Target, the bacterial chemotaxis protein CheW: MHSPAPTATAAQPAEPRQYLTFTLGGEMFAVETLSVKEIIEFGQITTVPMMPPSIRGVINLRGAVVPVIDLKARFGAPATEVTRRTCIVIIELGAADDHQVIGIVVDTVSEVLEIPQAEIEPPPAFGARIRADFISGMGKIAGRFVILLDMGRVLSVDELATLSAFAERPEPALAAG

Starting design, a 64-residue helical minibinder: MTEEERIKQAMYDLFVKMFRSDPDFLKRLMKDFGVKDGGEELFDMVPKEMVKFFYFFYKRALNQ

Structure prediction before any mutation:
């Protein structure tokens, strides 16, 4: 007749999430696959003048204009040198009413992996070459650490808008006779 | 001036500088995106999704 009242709900184990791994300058990074729309080979990019180094340009993706961000430049390193392995990973950010599609340049795309939550550590408190608020966690795969990126933070407008390249360019050296 | 008006003015100023600094920029847009030369407003000469991209970024920058 009586059903016992359930006790406090036990926490459900988090399902493992899938990540797309890629390299930048020999270091391994990853982004959740749910954010990835597609991966394309690096090709012709329409350059846009007066952009910061992190904004490589735009591409025409099946009629849509997709801005392309150079992640190495975004992290303060020299811009990516294009090779046969260079790819653009197309990322979708935001909710349906505030939706963005952005491409990121990566040195190589490696694989799609599941990373259990138990194998994800918090971002490092010290010593990170990349700002800790860009890092959602550190995954451990086969004895190596993979930097899990928070793409919403990495590609946020406030971070891009603070880049000095939007400020005027270096003073022209006026030739004095 | 409203936030939206400030964003649109900033974008307008940026696009004017872009076209002035690189005379071939419009040609690249026409070639790669089919943009038509001779629109009546500056924003008609920039692909719609590119305008949307910069509006979105400046809007969020002003709301910090």
């Amino acid at each position: 007749m009586h059903s016992p009242a359930p006790t406090a709900t036990a926490a459900q184990p988090a399902e493992p999430r899938q990540y797309l791994t890629f390299t930048l300058g020999g270091e391994m990074f990853a982004v959740e696959t749910l954010s990835v729309k597609e991966i394309i080979e690096f090709g012709q990019i329409t350059t846009v003048p007066m952009m910061p180094p992190s904004i490589r340009g735009v591409i025409n993706l099946r009629g849509a204009v997709v801005p392309v961000i150079d992640l190495k430049a975004r992290f303060g390193a020299p811009a990516t040198e294009v090779t046969r392995r260079t790819c653009i990973v197309i990322i979708e950010l935001g909710a349906a009413d505030d939706h963005q599609v952005i491409g990121i340049v990566v040195d190589t795309v490696s694989e799609v992996l599941e990373i259990p939550q138990a194998e994800i550590e918090p971002p490092p408190a010290f010593g990170a070459r990349i700002r800790a608020d860009f890092i959602s966690g550190m995954g451990k795969i086969a004895g190596r650490f993979v930097i899990l990126l928070d793409m919403g933070r990495v590609l946020s407008v406030d971070e891009l808008a603070t880049l000095s390249a939007f400020a005027e360019r270096p003073e022209p050296a006026l030739a004095a006779g | 001036m409203t936030e939206e008006e400030r964003i649109k003015q900033a974008m307008y100023d940026l696009f004017v500088k872009m076209f002035r600094s690189d005379p071939d920029f419009l040609k690249r847009l026409m070639k790669d995106f089919g943009v038509k030369d001779g629109g009546e407003e500056l924003f008609d000469m920039v692909p719609k999704e590119m305008v949307k991209f910069f509006y979105f970024f400046y809007k969020r920058a002003l709301n910090q």

The site on CheW is largely nonpolar. It includes a loop carrying Thr46, Val48, Pro49, Met50 and Met51, strands carrying Val58, Val65, Pro67 and Gln100, and a helical stretch around Leu160. All structures and effects on binding described here come from computation, not from experiment. Each variant is made from the parent sequence, meaning the best design so far, and is compared with it.

## Variant 1

Q: What happens on mutating phenylalanine 33 to leucine in the binder's second helix?

A: Predicted affinity is far lower. The parent's Phe33 rests against target Thr46, Val58, Ile59, Asn60 and Val65, while the variant cannot be placed reliably. Leucine probably covers too little of this patch.

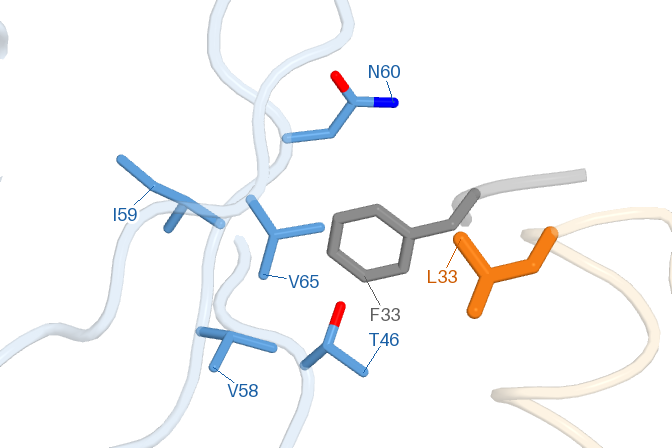
Phenylalanine 33 to leucine on the parent's pose, with the old side chain gray, the new one orange and target residues, including Val58 and Val65, blue. These views use one predicted model apiece and draw its polar contacts as dashes; the text follows the consensus of the predictions, so the two can differ.

## Variant 2

Q: How does the binder respond to leucine 14 to glutamate, methionine 50 to isoleucine and phenylalanine 53 to serine?

A: It is predicted to bind much more tightly, and this becomes the parent sequence. Position 14, in the first helix, goes from grazing target Met51 to meeting Phe166. In the third helix, position 50 moves from target Val65 to Val48 and Met51, suitably nonpolar partners for isoleucine, while position 53 trades target Pro67 for a hydrogen bond to Gln100. The whole binder shifts, and no single mutation can take the credit.

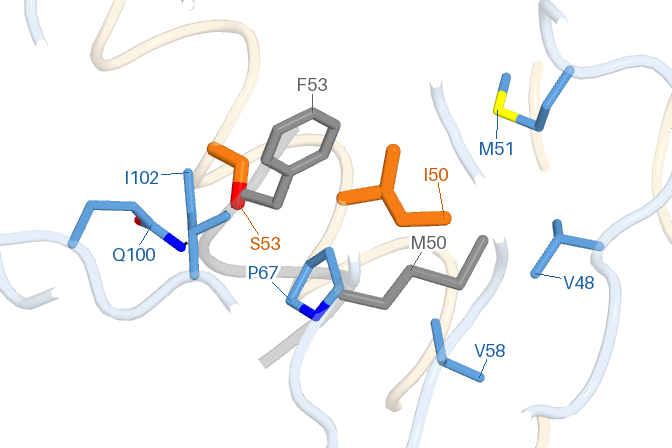
Methionine 50 to isoleucine and phenylalanine 53 to serine on the new pose, near target Val48, Met51 and Gln100.

## Variant 3

Q: What follows from phenylalanine 25 to tyrosine, aspartate 32 to proline and alanine 61 to phenylalanine?

A: The variant underperforms badly in silico and has no dependable placement. In the parent, Phe25 touches target Val48 and Pro49, Asp32 hydrogen-bonds to target Gln44 and Thr46, and Ala61 makes no lasting contact. Proline may both remove those bonds and distort the second helix.

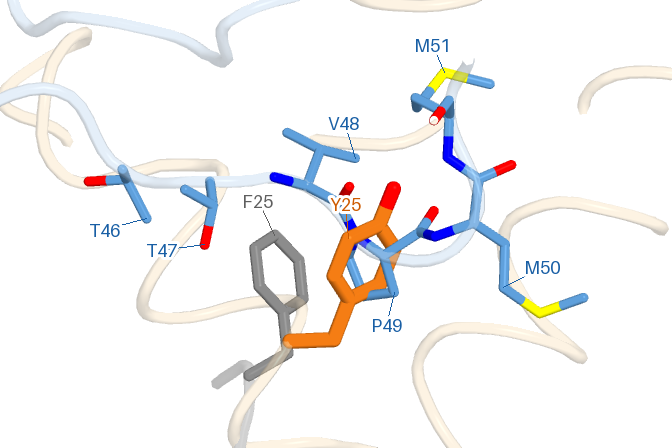
Phenylalanine 25 to tyrosine on the parent's pose, beside target Val48 and Pro49.

## Variant 4

Q: What about threonine 2 to serine with serine 53 to phenylalanine?

A: Predicted affinity is higher, and both mutations are carried forward. Position 2 has no steady target contact before or after. Phe53 gives up serine's hydrogen bond but lies against target Pro67, Ile69, Gln100 and Ile102. Covering this mostly nonpolar surface is the likelier source of the gain, though it is not tested alone.

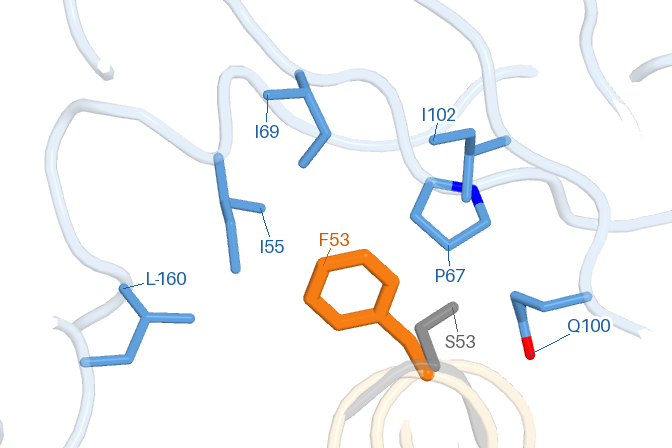
Serine 53 to phenylalanine among target Pro67, Ile69, Gln100 and Ile102.

## Variant 5

Q: Do aspartate 32 to glutamate, glutamate 49 to lysine and phenylalanine 53 to leucine help or hurt?

A: They are expected to hurt greatly, and the binding arrangement becomes uncertain. The Phe53 ring is gone, and two hydrogen-bonding side chains change: Asp32, paired with target Gln44 and Thr46, and Glu49, paired with target Gln100. Any of these could contribute.

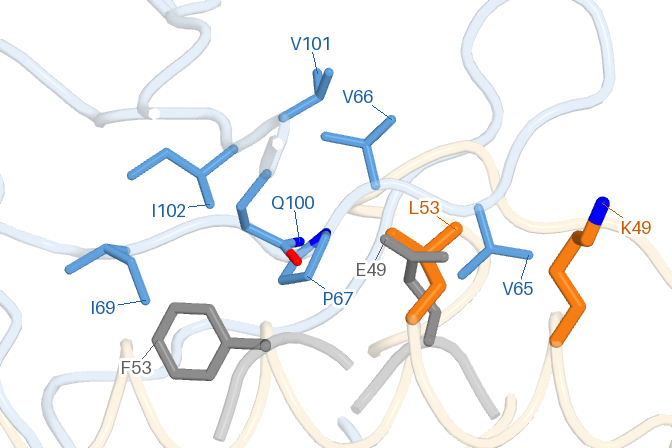
Phenylalanine 53 to leucine and glutamate 49 to lysine on the parent's pose, near target Pro67 and Gln100.

## Variant 6

Q: What does phenylalanine 54 to methionine do in the third helix?

A: The variant is predicted to bind far more weakly. Phe54 spans target Met51, Ile55, Leu160, Leu163 and Phe166, whereas methionine reaches only Val48 and Met51 in a shifted complex. The ring seems to bridge the target's loop and helical stretch.

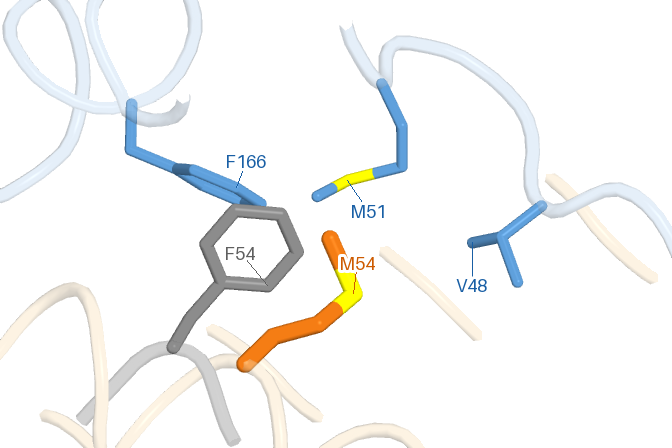
Phenylalanine 54 to methionine on the new pose, with target Val48, Met51 and Phe166.

## Variant 7

Q: How do phenylalanine 19 to leucine, leucine 29 to threonine and glutamate 49 to tryptophan fare?

A: Predicted affinity falls steeply, and no convincing complex emerges. In the parent, Phe19 covers target Val48, Pro49 and Met51, and Leu29 meets target Thr46. Smaller side chains may loosen that grip, while tryptophan may crowd Glu49's place beside target Val65, Pro67 and Gln100.

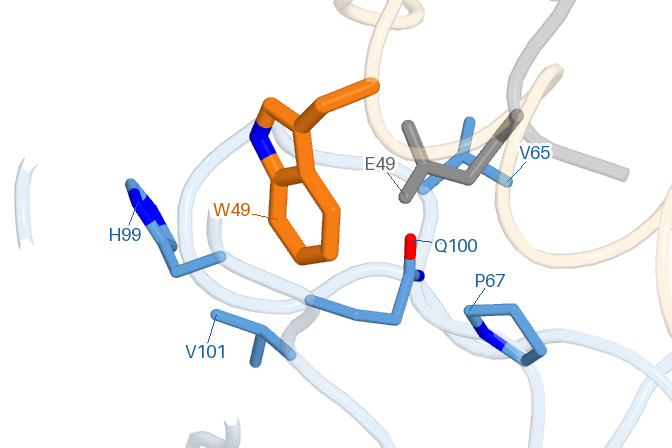
Glutamate 49 to tryptophan on the parent's pose, by target Val65, Pro67 and Gln100.

## Variant 8

Q: What comes of methionine 18 to isoleucine plus aspartate 32 to glutamine?

A: The pair underperforms in silico. Position 18 keeps target Met50 but exchanges Phe166 for Pro49. Gln32 hydrogen-bonds to the target backbone at Gln44, Thr46 and Val58, yet its neighbor Phe33 loses target Val58 and Ile59. The new bonds may not repay the lost nonpolar contact.

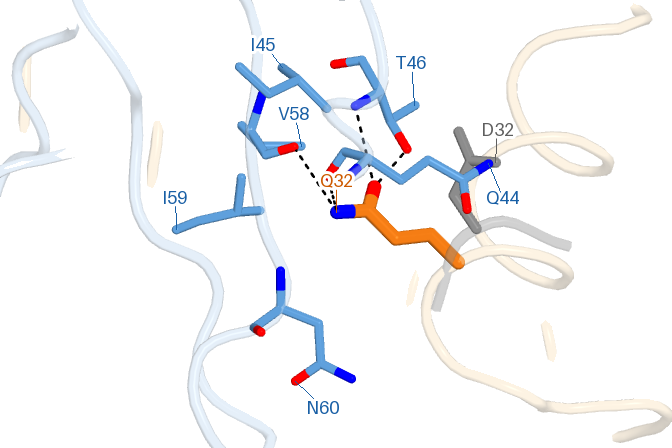
Aspartate 32 to glutamine beside target Gln44, Thr46 and Val58.

## Variant 9

Q: And phenylalanine 15 to glutamine, aspartate 22 to isoleucine and phenylalanine 53 to tryptophan?

A: Much weaker binding is predicted, with no trustworthy placement. The parent's Phe15 touches target Met51 and Phe166, unlikely partners for polar glutamine, and its Asp22 sits against target Pro49. Tryptophan may also be too large beside target Pro67 and Ile102, but the effects cannot be separated.

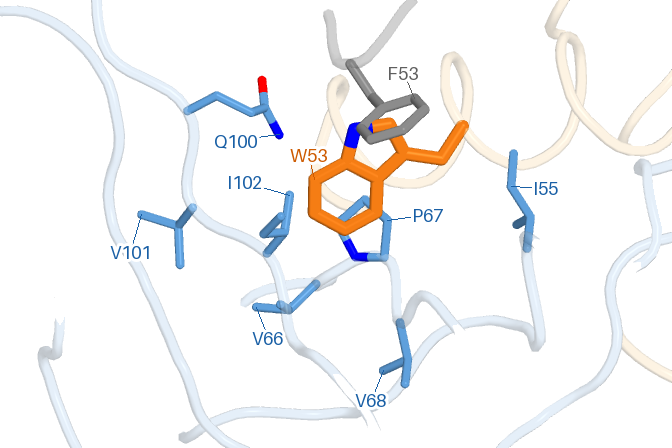
Phenylalanine 53 to tryptophan on the parent's pose, near target Pro67 and Ile102.

## Variant 10

Q: What is the effect of phenylalanine 25 to tyrosine with leucine 42 to isoleucine?

A: Predicted affinity is much lower. Tyr25 leaves target Val48 and Pro49 for Thr46 and a hydrogen bond to the Thr47 backbone, while position 42 loses its faint touch on target Val65. The binder shifts, parting its Phe19 from target Met51 and its Leu29 from target Thr46. Accommodating the hydroxyl may pull it out of register.

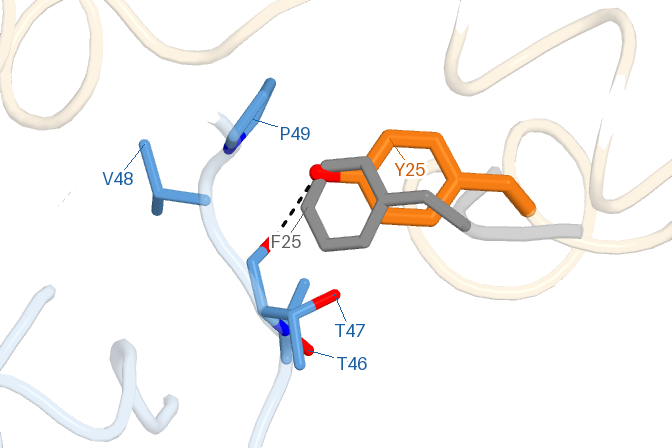
Phenylalanine 25 to tyrosine along target Thr46, Thr47, Val48 and Pro49.

## Variant 11

Q: Where do aspartate 32 to glutamine, valine 46 to alanine and arginine 60 to leucine lead?

A: The variant underperforms severely in silico, and its position on CheW is unresolved. The parent's Val46 and Arg60 only brush the target. Altering Asp32's bonds to target Gln44 and Thr46 may matter, but the contacts do not explain so large a loss.

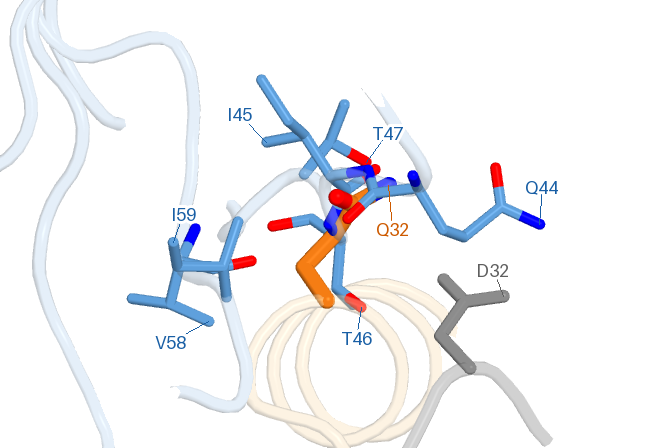
Aspartate 32 to glutamine on the parent's pose, near target Gln44 and Thr46.

## Variant 12

Q: Does aspartate 22 to leucine, in the loop after the first helix, make a difference?

A: It is expected to hurt greatly, leaving no reliable complex. Asp22 contacts only target Pro49, which hardly accounts for this. Aspartate often stabilizes turns, so it may be shaping the binder itself.

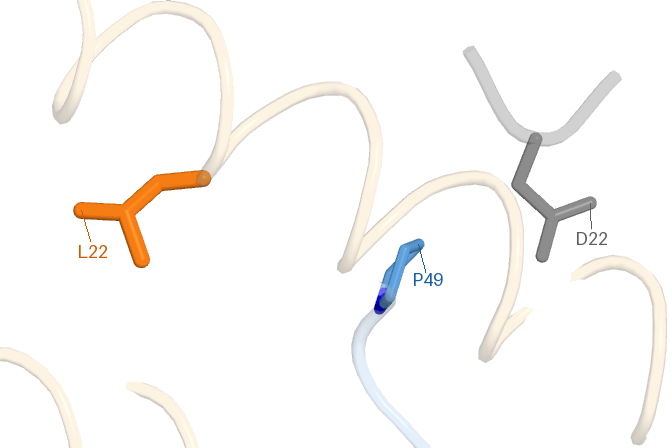
Aspartate 22 to leucine on the parent's pose, next to target Pro49.

## Variant 13

Q: What does phenylalanine 53 to leucine do by itself?

A: Predicted affinity drops sharply, and the binder has no well-defined seat. Leucine presumably fits target Pro67, Ile69, Gln100 and Ile102 less well than a flat ring. Size cannot be the whole explanation, since the smaller serine allows a defined complex in variant 2.

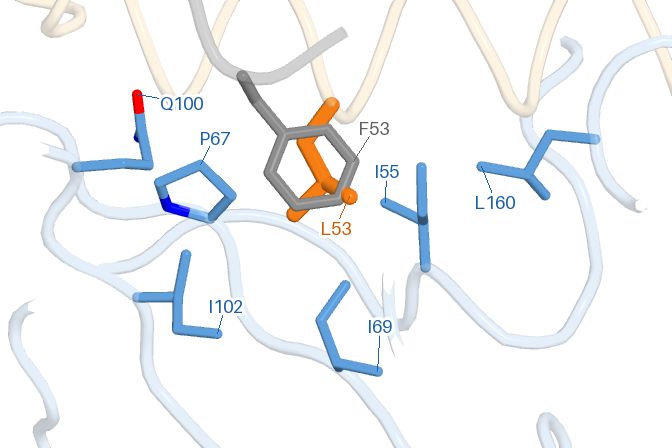
Phenylalanine 53 to leucine on the parent's pose, among target Pro67, Ile69 and Ile102.

## Variant 14

Q: How does serine 21 to alanine, at the end of the first helix, turn out?

A: The variant is predicted to bind much more weakly. Ser21 merely grazes target Met50, and alanine makes no steady contact. The binder nevertheless shifts: Phe57 gains target Val157, but Phe19 loses target Met51 and Phe54 loses target Leu163. The hydroxyl may support the adjoining turn.

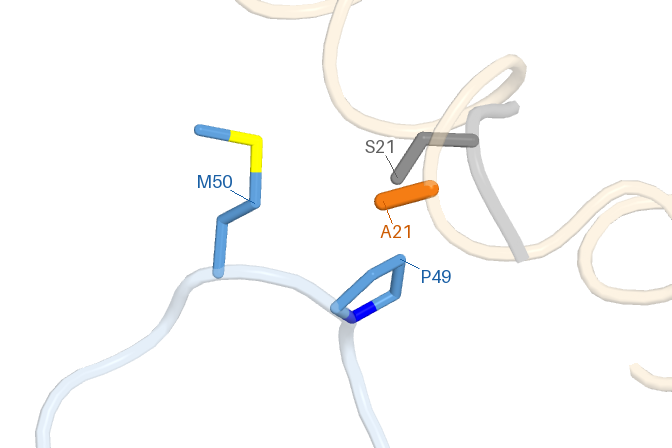
Serine 21 to alanine near target Pro49 and Met50.

## Variant 15

Q: What results from isoleucine 7 to methionine, phenylalanine 53 to tyrosine and phenylalanine 57 to leucine?

A: Predicted affinity is far lower, and the docking is uncertain. The parent's Ile7 has no steady target contact, so suspicion falls on the other two. Tyrosine brings a hydroxyl toward nonpolar target Ile69 and Ile102, and leucine replaces a ring lying on target Leu93, Leu155 and Ser156.

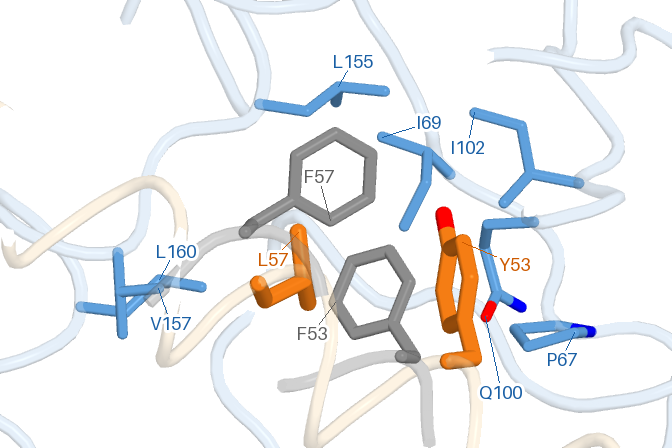
Phenylalanine 53 to tyrosine and phenylalanine 57 to leucine on the parent's pose, near target Ile69, Ile102 and Leu155.

## Variant 16

Q: How does phenylalanine 54 to leucine compare with the parent sequence?

A: It underperforms by a wide margin in silico. In the shifted complex, Leu54 only skims target Val48, Met51, Ile55, Val58 and Pro67, and the ring's contacts with Leu160, Leu163 and Phe166 disappear. Being hydrophobic is apparently not enough here.

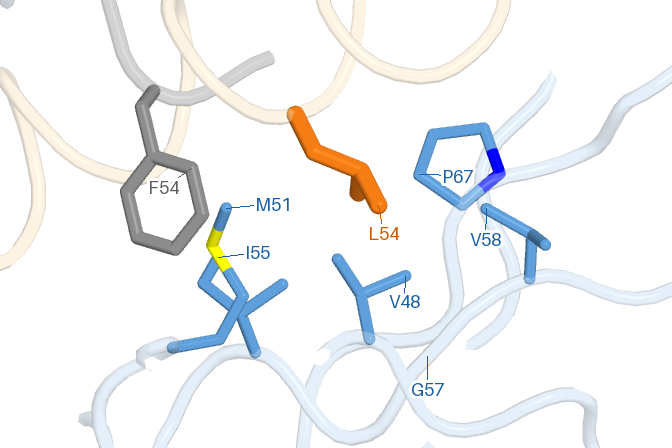
Phenylalanine 54 to leucine on the new pose, with target Val48, Met51 and Ile55.

## Variant 17

Q: What happens with phenylalanine 15 to valine, phenylalanine 54 to methionine and phenylalanine 57 to alanine?

A: Weaker binding is predicted. Val15 keeps target Met51 but loses Phe166, Met54 retains only target Leu160 and Leu163, and Ala57 trades target Leu93 and Leu155 for Val157. Again methionine reaches just one side of the gap that Phe54 spans. The loss is milder than in variant 6, for reasons the contacts leave unclear.

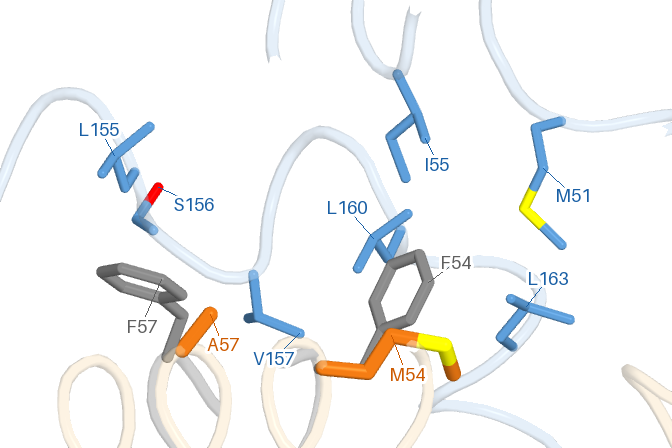
Phenylalanine 54 to methionine and phenylalanine 57 to alanine near target Val157, Leu160 and Leu163.

## Variant 18

Q: What does proline 47 to valine do in the third helix?

A: The variant is predicted to bind more tightly, and the mutation is kept. Neither side chain contacts the target steadily, but the binder's neighboring Val46 now settles against target Val58 and Val65. Removing proline's backbone constraint may let the helix sit closer.

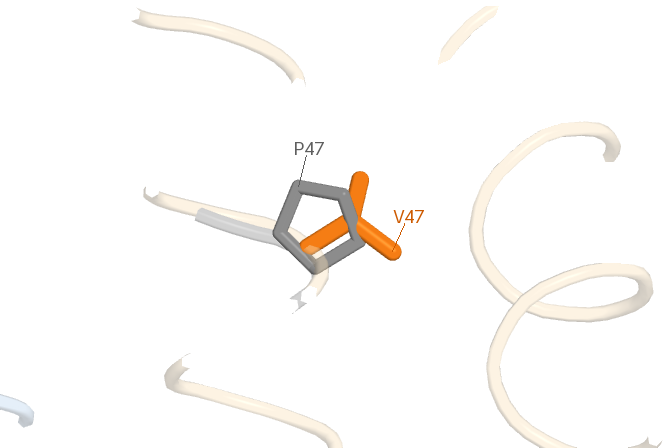
Proline 47 to valine, with no target residue near enough to draw.

## What CheW wants from a binder

The best design overall is variant 18, with far higher predicted affinity than the start: MSEEERIKQAMYDEFVKMFRSDPDFLKRLMKDFGVKDGGEELFDMVVKEIVKFFYFFYKRALNQ

It carries threonine 2 to serine, leucine 14 to glutamate, proline 47 to valine and methionine 50 to isoleucine.

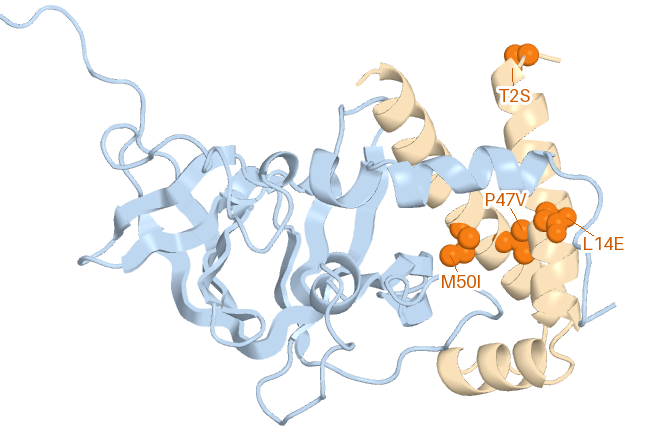
The final complex, with the target pale blue, the binder pale orange and side chains that differ from the start as orange spheres.

The predictions favor a binder face rich in phenylalanine. Single mutations support this most directly for Phe33, against target Val58, Ile59 and Val65; Phe53, against target Pro67, Ile69 and Ile102; and Phe54, between target Met51 and Leu160. The binder's Phe15, Phe19 and Phe25 cover the target loop from Val48 to Met51, while its Phe56 and Phe57 reach target Leu93.

Polar side chains line the rim of the modelled interface: Asp32 hydrogen-bonds to target Gln44 and Thr46, Glu49 does so with target Gln100, and Lys59 forms a salt bridge with target Asp98. The predictions also favor Ser21, Asp22 and Val47 in the binder, perhaps for the shape they give it. They disfavor replacing the central rings with leucine or methionine, and suggest caution about gaining hydrogen bonds at the expense of nonpolar contact.